The target is a DUF2294 family protein from a Solirubrobacterales bacterium, possibly just one domain of it. The site is a mostly helical surface with exposed aromatic side chains and charged residues around them, and the binder is a nanobody.

Target sequence: MSVQSGGTAGEAAAAEPREDVARSELQELAAAMVRFYKDAFGRGPTRARAYYVGSDTVIVLLEHSLTVAESNLAVLGEHQRLRDARVFFHYAVEGEMRSLVERVLGRRTVAFVSGIDTRQDLAAEIFTLAPEPDRGGRPR

Starting nanobody: QVQLVESGGGLVQAGGSLRLSCAASGSIFSSYFMGWYRQAPGKQRELVAAILRNGITAYADSVKGRFTLSRDNAKNTVYLQMNSLKPEDTAVYYCNVLDEGEYWGQGTQVTVSS

Predicted complex (target, then binder):
């Protein structure tokens, strides 16, 4: 008995208009988050990537967002203090980040989780999203 | 170089108020981080309140609603208004600036008596 591959007419090609909207929204979200980081912290990440996860989660990864002074603290091994300070600020600006996500994606946010790996200089902003009762064009 | 001078500490009864000041010797209003840490005897220094480059303020949960941080760019000074003080707020308070380098004030003692 062979494994039936995804030869159904309903594969990714049938959903391309929705994928274009999702890809555009994610690109806009990543760009907006870079600008927000630069405004808030004085330096924007050099690279940002945004992803939907399932039907109710979006993740934004932000690379190389530490300022010169913060990078110096990391070189000195002050990782715990730096991590605590950054997370302190990420949660202080939670409202602004939620508003940004809600404006770009057109969905309400529910949960927010934020963190940073100070050794790799990688921040993560994670949002869960309310169910979408009346809007199409997002991945499901 | 940047020098930071704290003032405004002292002895106050529980429920009272104090206003701490941190004046910088140079222009640091574009700094990423200007804030206050505190250190009680036998404890690690902890972040209490800070102001970001874009003017957003952040507070530790233990002081939210009681402490207010503000900045006077003309005086190159950051203020920490501390209301409804509790004995648990007793500590040495340090001004901290993170810019090209890291700078600390020498600290000002706050003592809240019951």
């Amino acid at each position: 008995m062979s494994v039936q591959s995804g030869g159904t007419a309903g594969e990714a090609a049938a959903a391309e208009p929705r994928e274009d909207v999702a890809r555009s929204e994610l690109q806009e979200l990543a760009a907006a988050m870079v600008r927000f980081y630069k405004d808030a912290f004085g330096r924007g990440p050099t690279r940002a990537r945004a992803y939907y996860v399932g039907s109710d989660t979006v993740i934004v990864l932000l690379e190389h967002s530490l300022t010169v002074a913060e990078s110096n603290l990391a070189v000195l091994g002050e990782h715990q203090r730096l991590r605590d300070a950054r997370v302190f600020f990420h949660y202080a600006v939670e409202g602004e980040m939620r508003s940004l996500v809600e404006r770009v994606l057109g969905r309400r946010t529910v949960a927010f989780v934020s963190g940073i790996d100070t050794r790799q200089d990688l921040a993560a902003e994670i949002f869960t999203l309310a169910p979408e009762p009346d809007r199409g064009g997002r991945p499901r | 170089q940047v020098q930071l001078v704290e003032s405004g500490g002292g002895l106050v009864q529980a429920g009272g108020s104090l206003r701490l000041s941190c004046a910088a010797s140079g222009s640091i209003f574009s700094s990423y981080f200007m804030g206050w840490y505190r250190q009680a005897p036998g404890k690690q220094r902890e972040l209490v309140a800070a102001i970001l480059r874009n003017g957003i303020t952040a507070y530790a949960d233990s002081v939210k609603g009681r402490f207010t941080l503000s900045r006077d760019n003309a005086k190159n000074t950051v203020y920490l208004q501390m209301n409804s003080l509790k004995p648990e707020d007793t500590a040495v308070y340090y001004c901290n600036v993170l810019d090209e380098g890291e700078y600390w004030g020498q600290g000002t003692q706050v003592t809240v008596s019951s």

Numbering runs sequentially along each chain, not by an antibody scheme. Every structure and binding outcome here is a computer prediction, with nothing measured. Each variant is built on, and compared with, the best design so far, called the template.

## Variant 1: F33I+D99E

F33I+D99E is predicted to be strongly deleterious. In the template, CDR1 residue F33 packs against target F89, while D99 in CDR3 only grazes target A69. The variant has no reliable pose, so the loss cannot be assigned to either the missing ring or the longer acid.

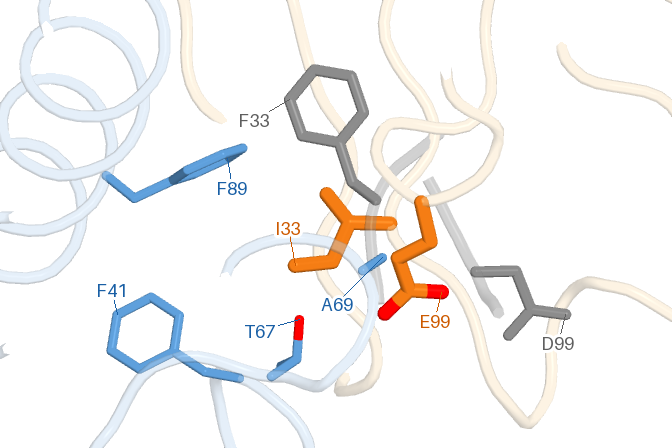
F33I+D99E overlaid on the earlier pose near target F41, T67, A69 and F89, with old side chains gray, new ones orange and target residues blue. Dashes in these pictures mark polar contacts in a single prediction; some don't hold up in repeat predictions, and the text doesn't count them.

## Variant 2: A50L

With A50L, predicted affinity falls sharply. The methyl group of A50 in CDR2 sits against target F89, and with leucine the model cannot place the binder with confidence. There is probably too little room for the larger side chain.

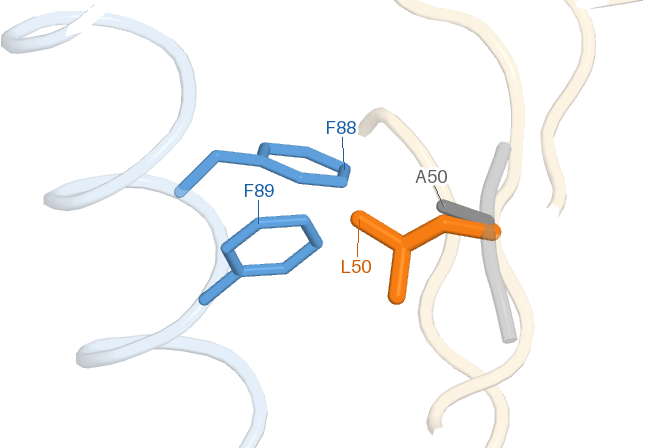
A50L beside target F88 and F89.

## Variant 3: N54D

N54D scores far below the template. N54 in CDR2 rests against target D39 and A40, and the aspartate version finds no convincing pose. Since the shape hardly changes, repulsion from target D39 is the likely cause.

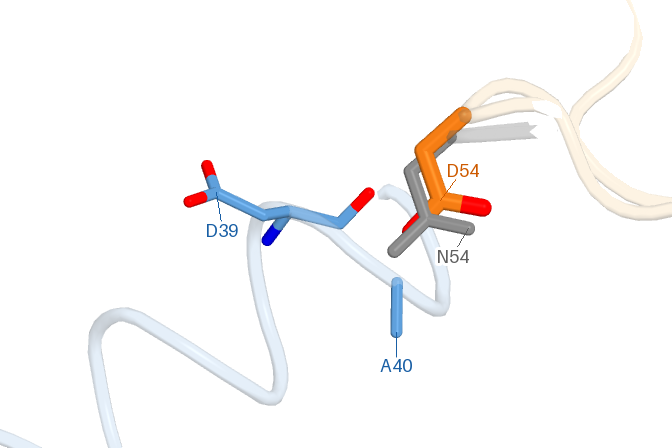
N54D overlaid on the earlier pose, with target D39 and A40.

## Variant 4: L52I

L52I is predicted to be very harmful. L52 in CDR2 nestles among target A40, F41 and F89, and isoleucine leaves the docking uncertain. The two residues are equally large and similarly hydrophobic, which suggests that branching next to the backbone fits poorly here.

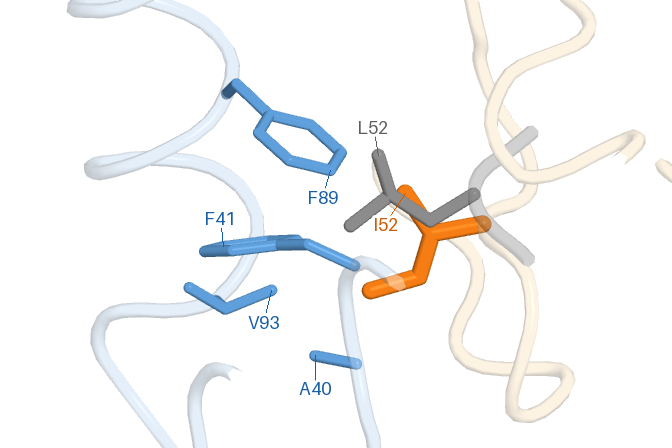
L52I among target A40, F41, F89 and V93.

## Variant 5: L52Y

Predicted affinity drops steeply with L52Y. Leucine's packing against target A40, F41 and F89 again gives way to an unreliable pose. The ring may be too bulky, and together with the isoleucine result it suggests a spot that selects for shape.

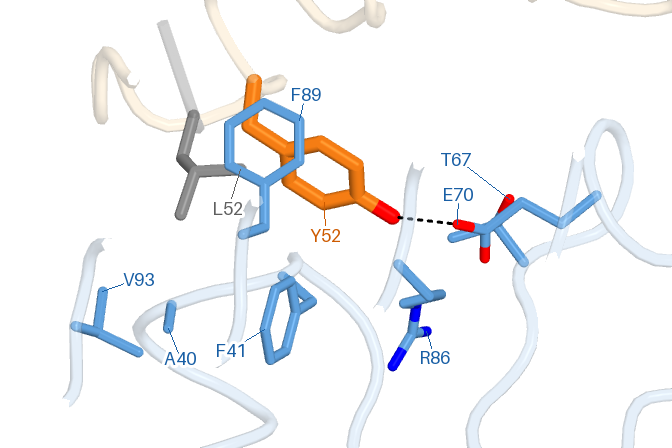
L52Y with surrounding target residues, including A40, F41 and F89.

## Variant 6: F29I

F29I is predicted to be beneficial and becomes the template. Neither residue at this CDR1 position keeps a steady contact with the target. Elsewhere, binder L52 loses its packing with target A40, and binder R53 with target G42. The contacts do not explain the gain, though an indirect effect on loop shape is possible.

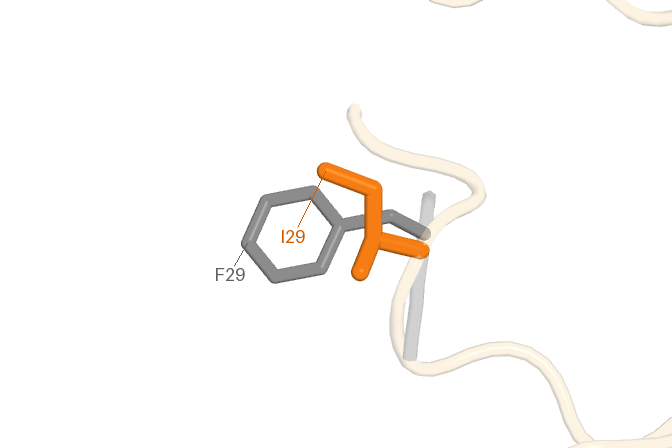
F29I, with no target residue close enough to draw.

## Variant 7: A58G

A58G scores above the template and is carried forward. A58 in CDR2 presses on target F88, whereas glycine only brushes target F88 and A92. Binder L98 also comes away from target L73. Removing the methyl group may let this edge of the nanobody settle more comfortably against the helix.

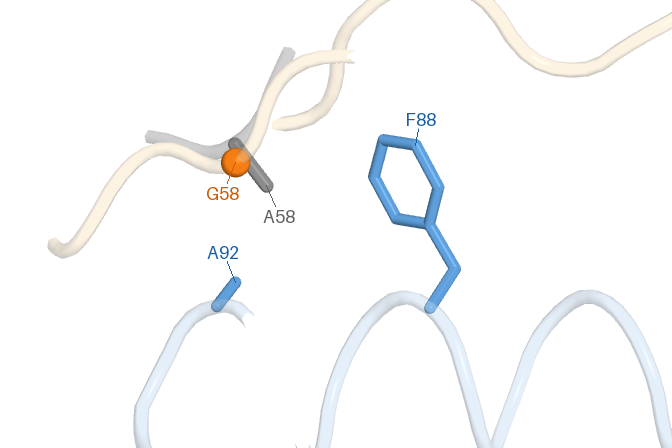
A58G facing target F88 and A92.

## Variant 8: I56S

Predicted affinity rises with I56S, which joins the template. I56 in CDR2 lies against target V93 and E96, offering the carboxylate only hydrocarbon. Serine hydrogen-bonds to that glutamate instead. Binder N54 now bonds to it too, and binder A50 gains packing with target F88. A small donor appears to suit this acidic rim better than a hydrophobic group.

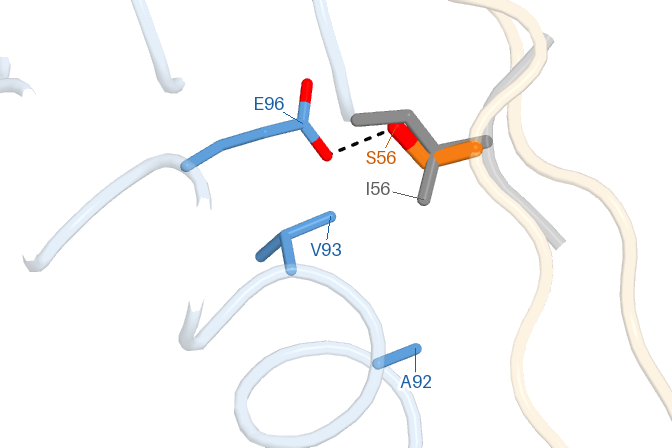
I56S near target A92, V93 and E96.

## Variant 9: Y32F+S56N

Y32F+S56N scores well below the template, a large loss. Y32 in CDR1 hydrogen-bonds to target E70 and R86 and packs against target F41, E70 and F89. Phenylalanine, lacking the hydroxyl, keeps only the packing with F41 and E70.

Binder N56 still bonds to target E96 and adds contact with target V93, while binder L98 meets target A69. However, binder N54 loses its bond to target E96, and binder R53 its backbone bond to target A40. The thinner hydrogen-bond network plausibly accounts for the loss, but either edit could be responsible.

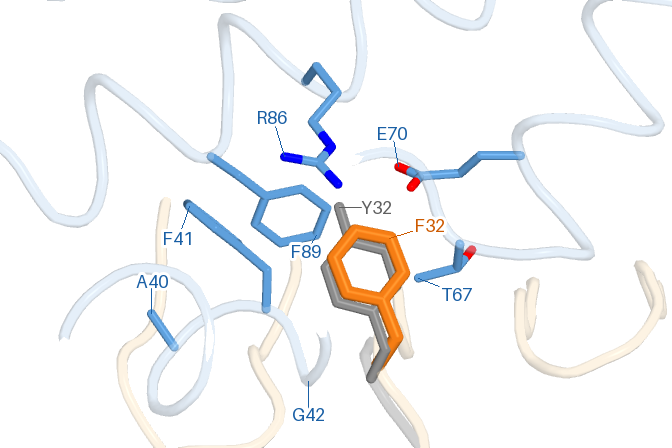
Y32F with nearby target residues, including F41, E70, R86 and F89.

## Variant 10: D99L

D99L is predicted to be deleterious. Aspartate and leucine at this CDR3 position both make only glancing contact with target A69, so the contacts offer no explanation. Leucine may simply add hydrophobic surface with nothing to bury it against.

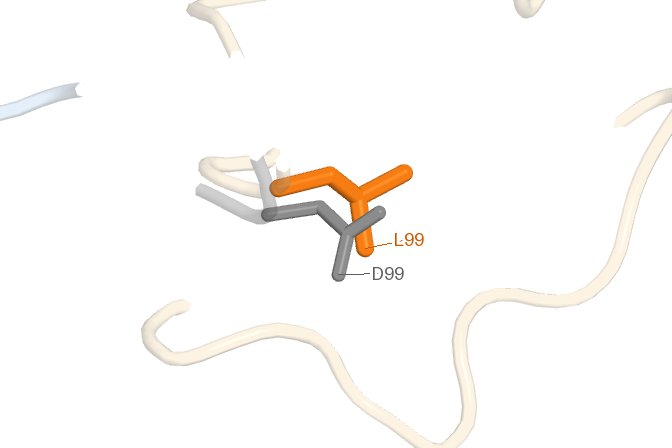
D99L, with no target residue within drawing range.

## Variant 11: S30K+F33I

S30K+F33I is predicted to be helpful, and both CDR1 edits are kept. Binder position 30 has no lasting target contact before or after. I33 reaches both target F41 and F89, where F33 packs only against F89. Binder R53 gains contact with target F41, and binder N54 forms a backbone hydrogen bond with target D39. Meanwhile, binder Y32 lets go of target F41 and E70, so its bond to E70 seems dispensable in this arrangement.

The repacking makes F33I a tempting explanation, but neither edit is tested alone. F33I also appears in variant 1, with a different partner and template, so its effect cannot be read apart from that context.

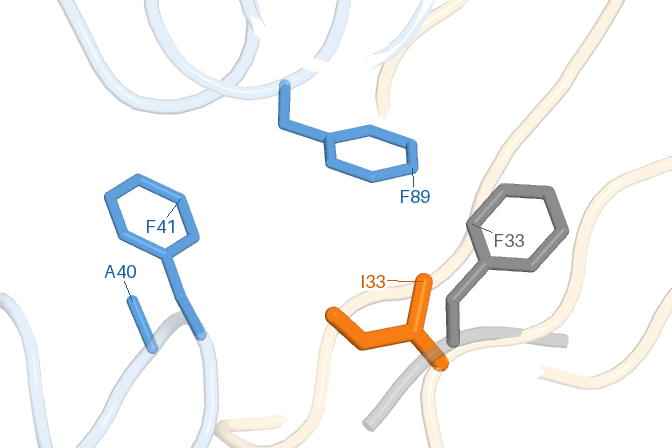
F33I beside target A40, F41 and F89.

## Variant 12: G58A

The reversion G58A scores below the template. Alanine turns glycine's light touch on target F88 and A92 into real packing, yet the prediction worsens. This agrees with variant 7 and suggests that even a methyl group crowds the helix.

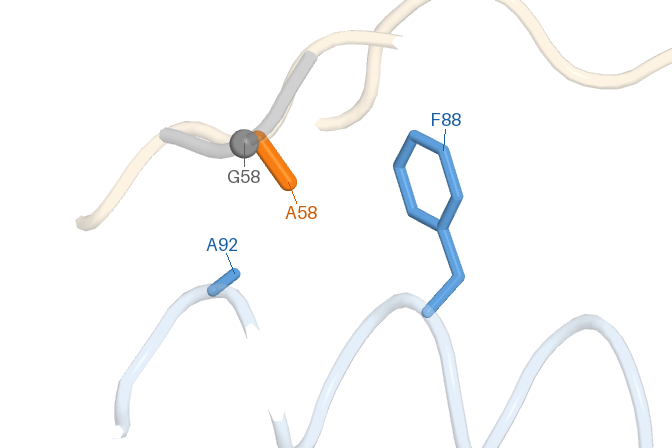
G58A against target F88 and A92.

## Variant 13: E102M

With E102M, predicted affinity falls. E102 in CDR3 packs against target L73 and forms a salt bridge with target R81. Methionine preserves the packing, and binder L98 picks up target E70, but the charge pair is gone. The carboxylate probably supplies something that hydrophobic contact cannot replace.

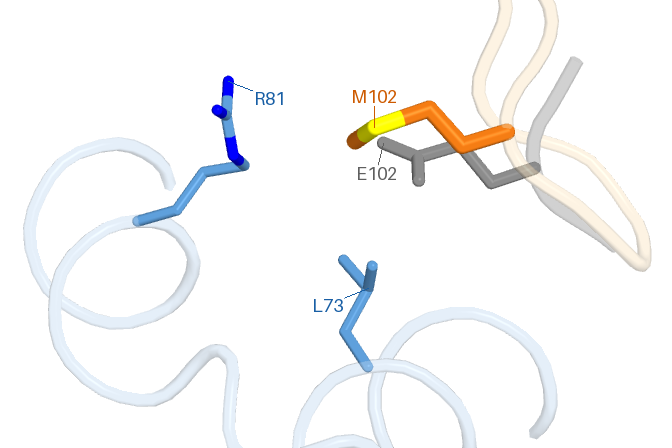
E102M near target L73 and R81.

## Variant 14: R53P+G58S

R53P+G58S is predicted to be severely deleterious. R53 in CDR2 makes a backbone hydrogen bond with target A40 and lies against target F41 and G42, while G58 skims target F88 and A92. The variant yields no trustworthy pose. Proline restricts the backbone and cannot donate a hydrogen bond, and serine adds bulk where alanine is already disfavored, so either could contribute.

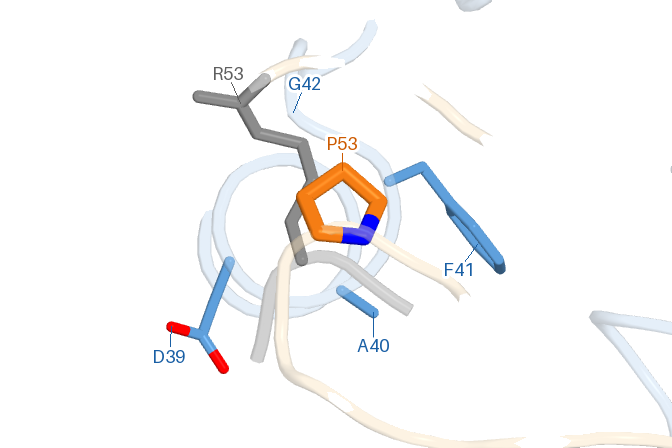
R53P beside target D39, A40, F41 and G42.

## Variant 15: A50I+G101D

Predicted affinity falls a long way with A50I+G101D. Binder A50 fits against target F88 and F89, and G101 in CDR3 just reaches target A69. No dependable pose remains after the edits. Crowding at position 50 would match the A50L result, although G101D may share the blame.

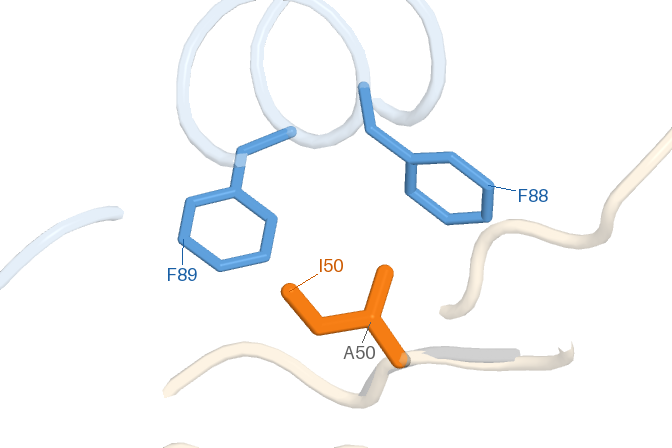
A50I overlaid on the earlier pose, with target F88 and F89.

## Variant 16: T57S+G58N

T57S+G58N is predicted to be harmful. Binder position 57 makes only faint contact with target A92 either way. N58 goes well beyond glycine, packing against target F88 and A92 and hydrogen-bonding to the F88 backbone. Binder L52 also reaches target A92, but binder N54 loses its backbone bond to target D39. The added bulk may shift CDR2, though T57S is not ruled out.

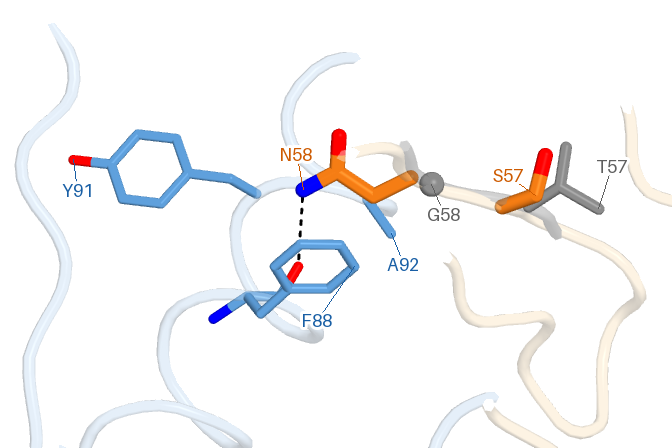
T57S+G58N near target F88, Y91 and A92.

## Variant 17: G101R

G101R is predicted to be neutral, and the template stays as it is. Like glycine, arginine scarcely meets target A69, and binder R53 loses its packing with target F41. The long side chain probably has room to point into solvent.

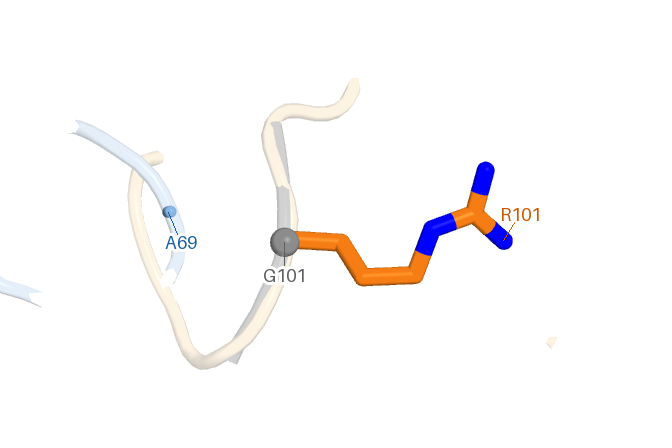
G101R near target A69.

## Variant 18: G101S

G101S scores far below the template. Serine trades glycine's slight contact with target A69 for a hydrogen bond to target R81, and binder D99 settles against A69. However, binder E102 loses both its salt bridge to target R81 and its packing with target L73, and binder R53 leaves target F41. Since arginine is tolerated here, size is an unlikely cause. Serine more likely rearranges CDR3 at the expense of E102.

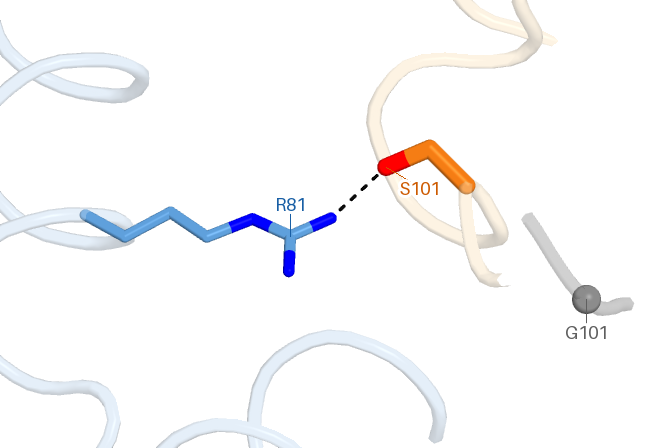
G101S and target R81, with the old binder overlaid on the new pose.

## What the target wants

The best design is variant 11, carrying F29I+S30K+F33I+I56S+A58G. It scores far above the starting nanobody, and its interface is predicted with confidence.

Final sequence: QVQLVESGGGLVQAGGSLRLSCAASGSIIKSYIMGWYRQAPGKQRELVAAILRNGSTGYADSVKGRFTLSRDNAKNTVYLQMNSLKPEDTAVYYCNVLDEGEYWGQGTQVTVSS

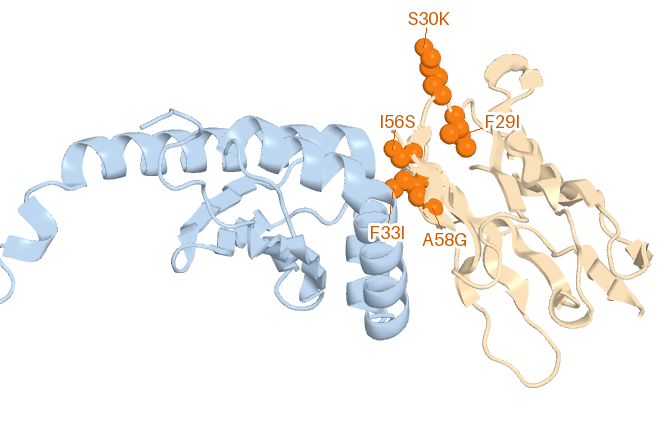
The final complex, with the target pale blue, the binder pale orange and side chains that differ from the start as orange spheres.

The predictions favor a closely fitted aliphatic surface over target F41, F88 and F89, supplied by binder I33, A50 and L52, framework L47 and CDR3 residue L98. Position 50 does best small, position 52 as leucine, and position 58 as glycine. Away from the interface, isoleucine is favored over phenylalanine at binder position 29, for reasons the contacts leave open.

Around that core, they favor matched polar partners: the backbones of binder R53 and N54 bonding to target A40 and D39, the neutral side chains of binder N54 and S56 bonding to target E96, and binder E102 pairing with target R81.

On the binder, the predictions argue against bulk at 50 or 58, isoleucine or tyrosine at 52, an acid at 54, leucine at 99, and CDR3 edits that cost the salt bridge, even when they add a contact of their own.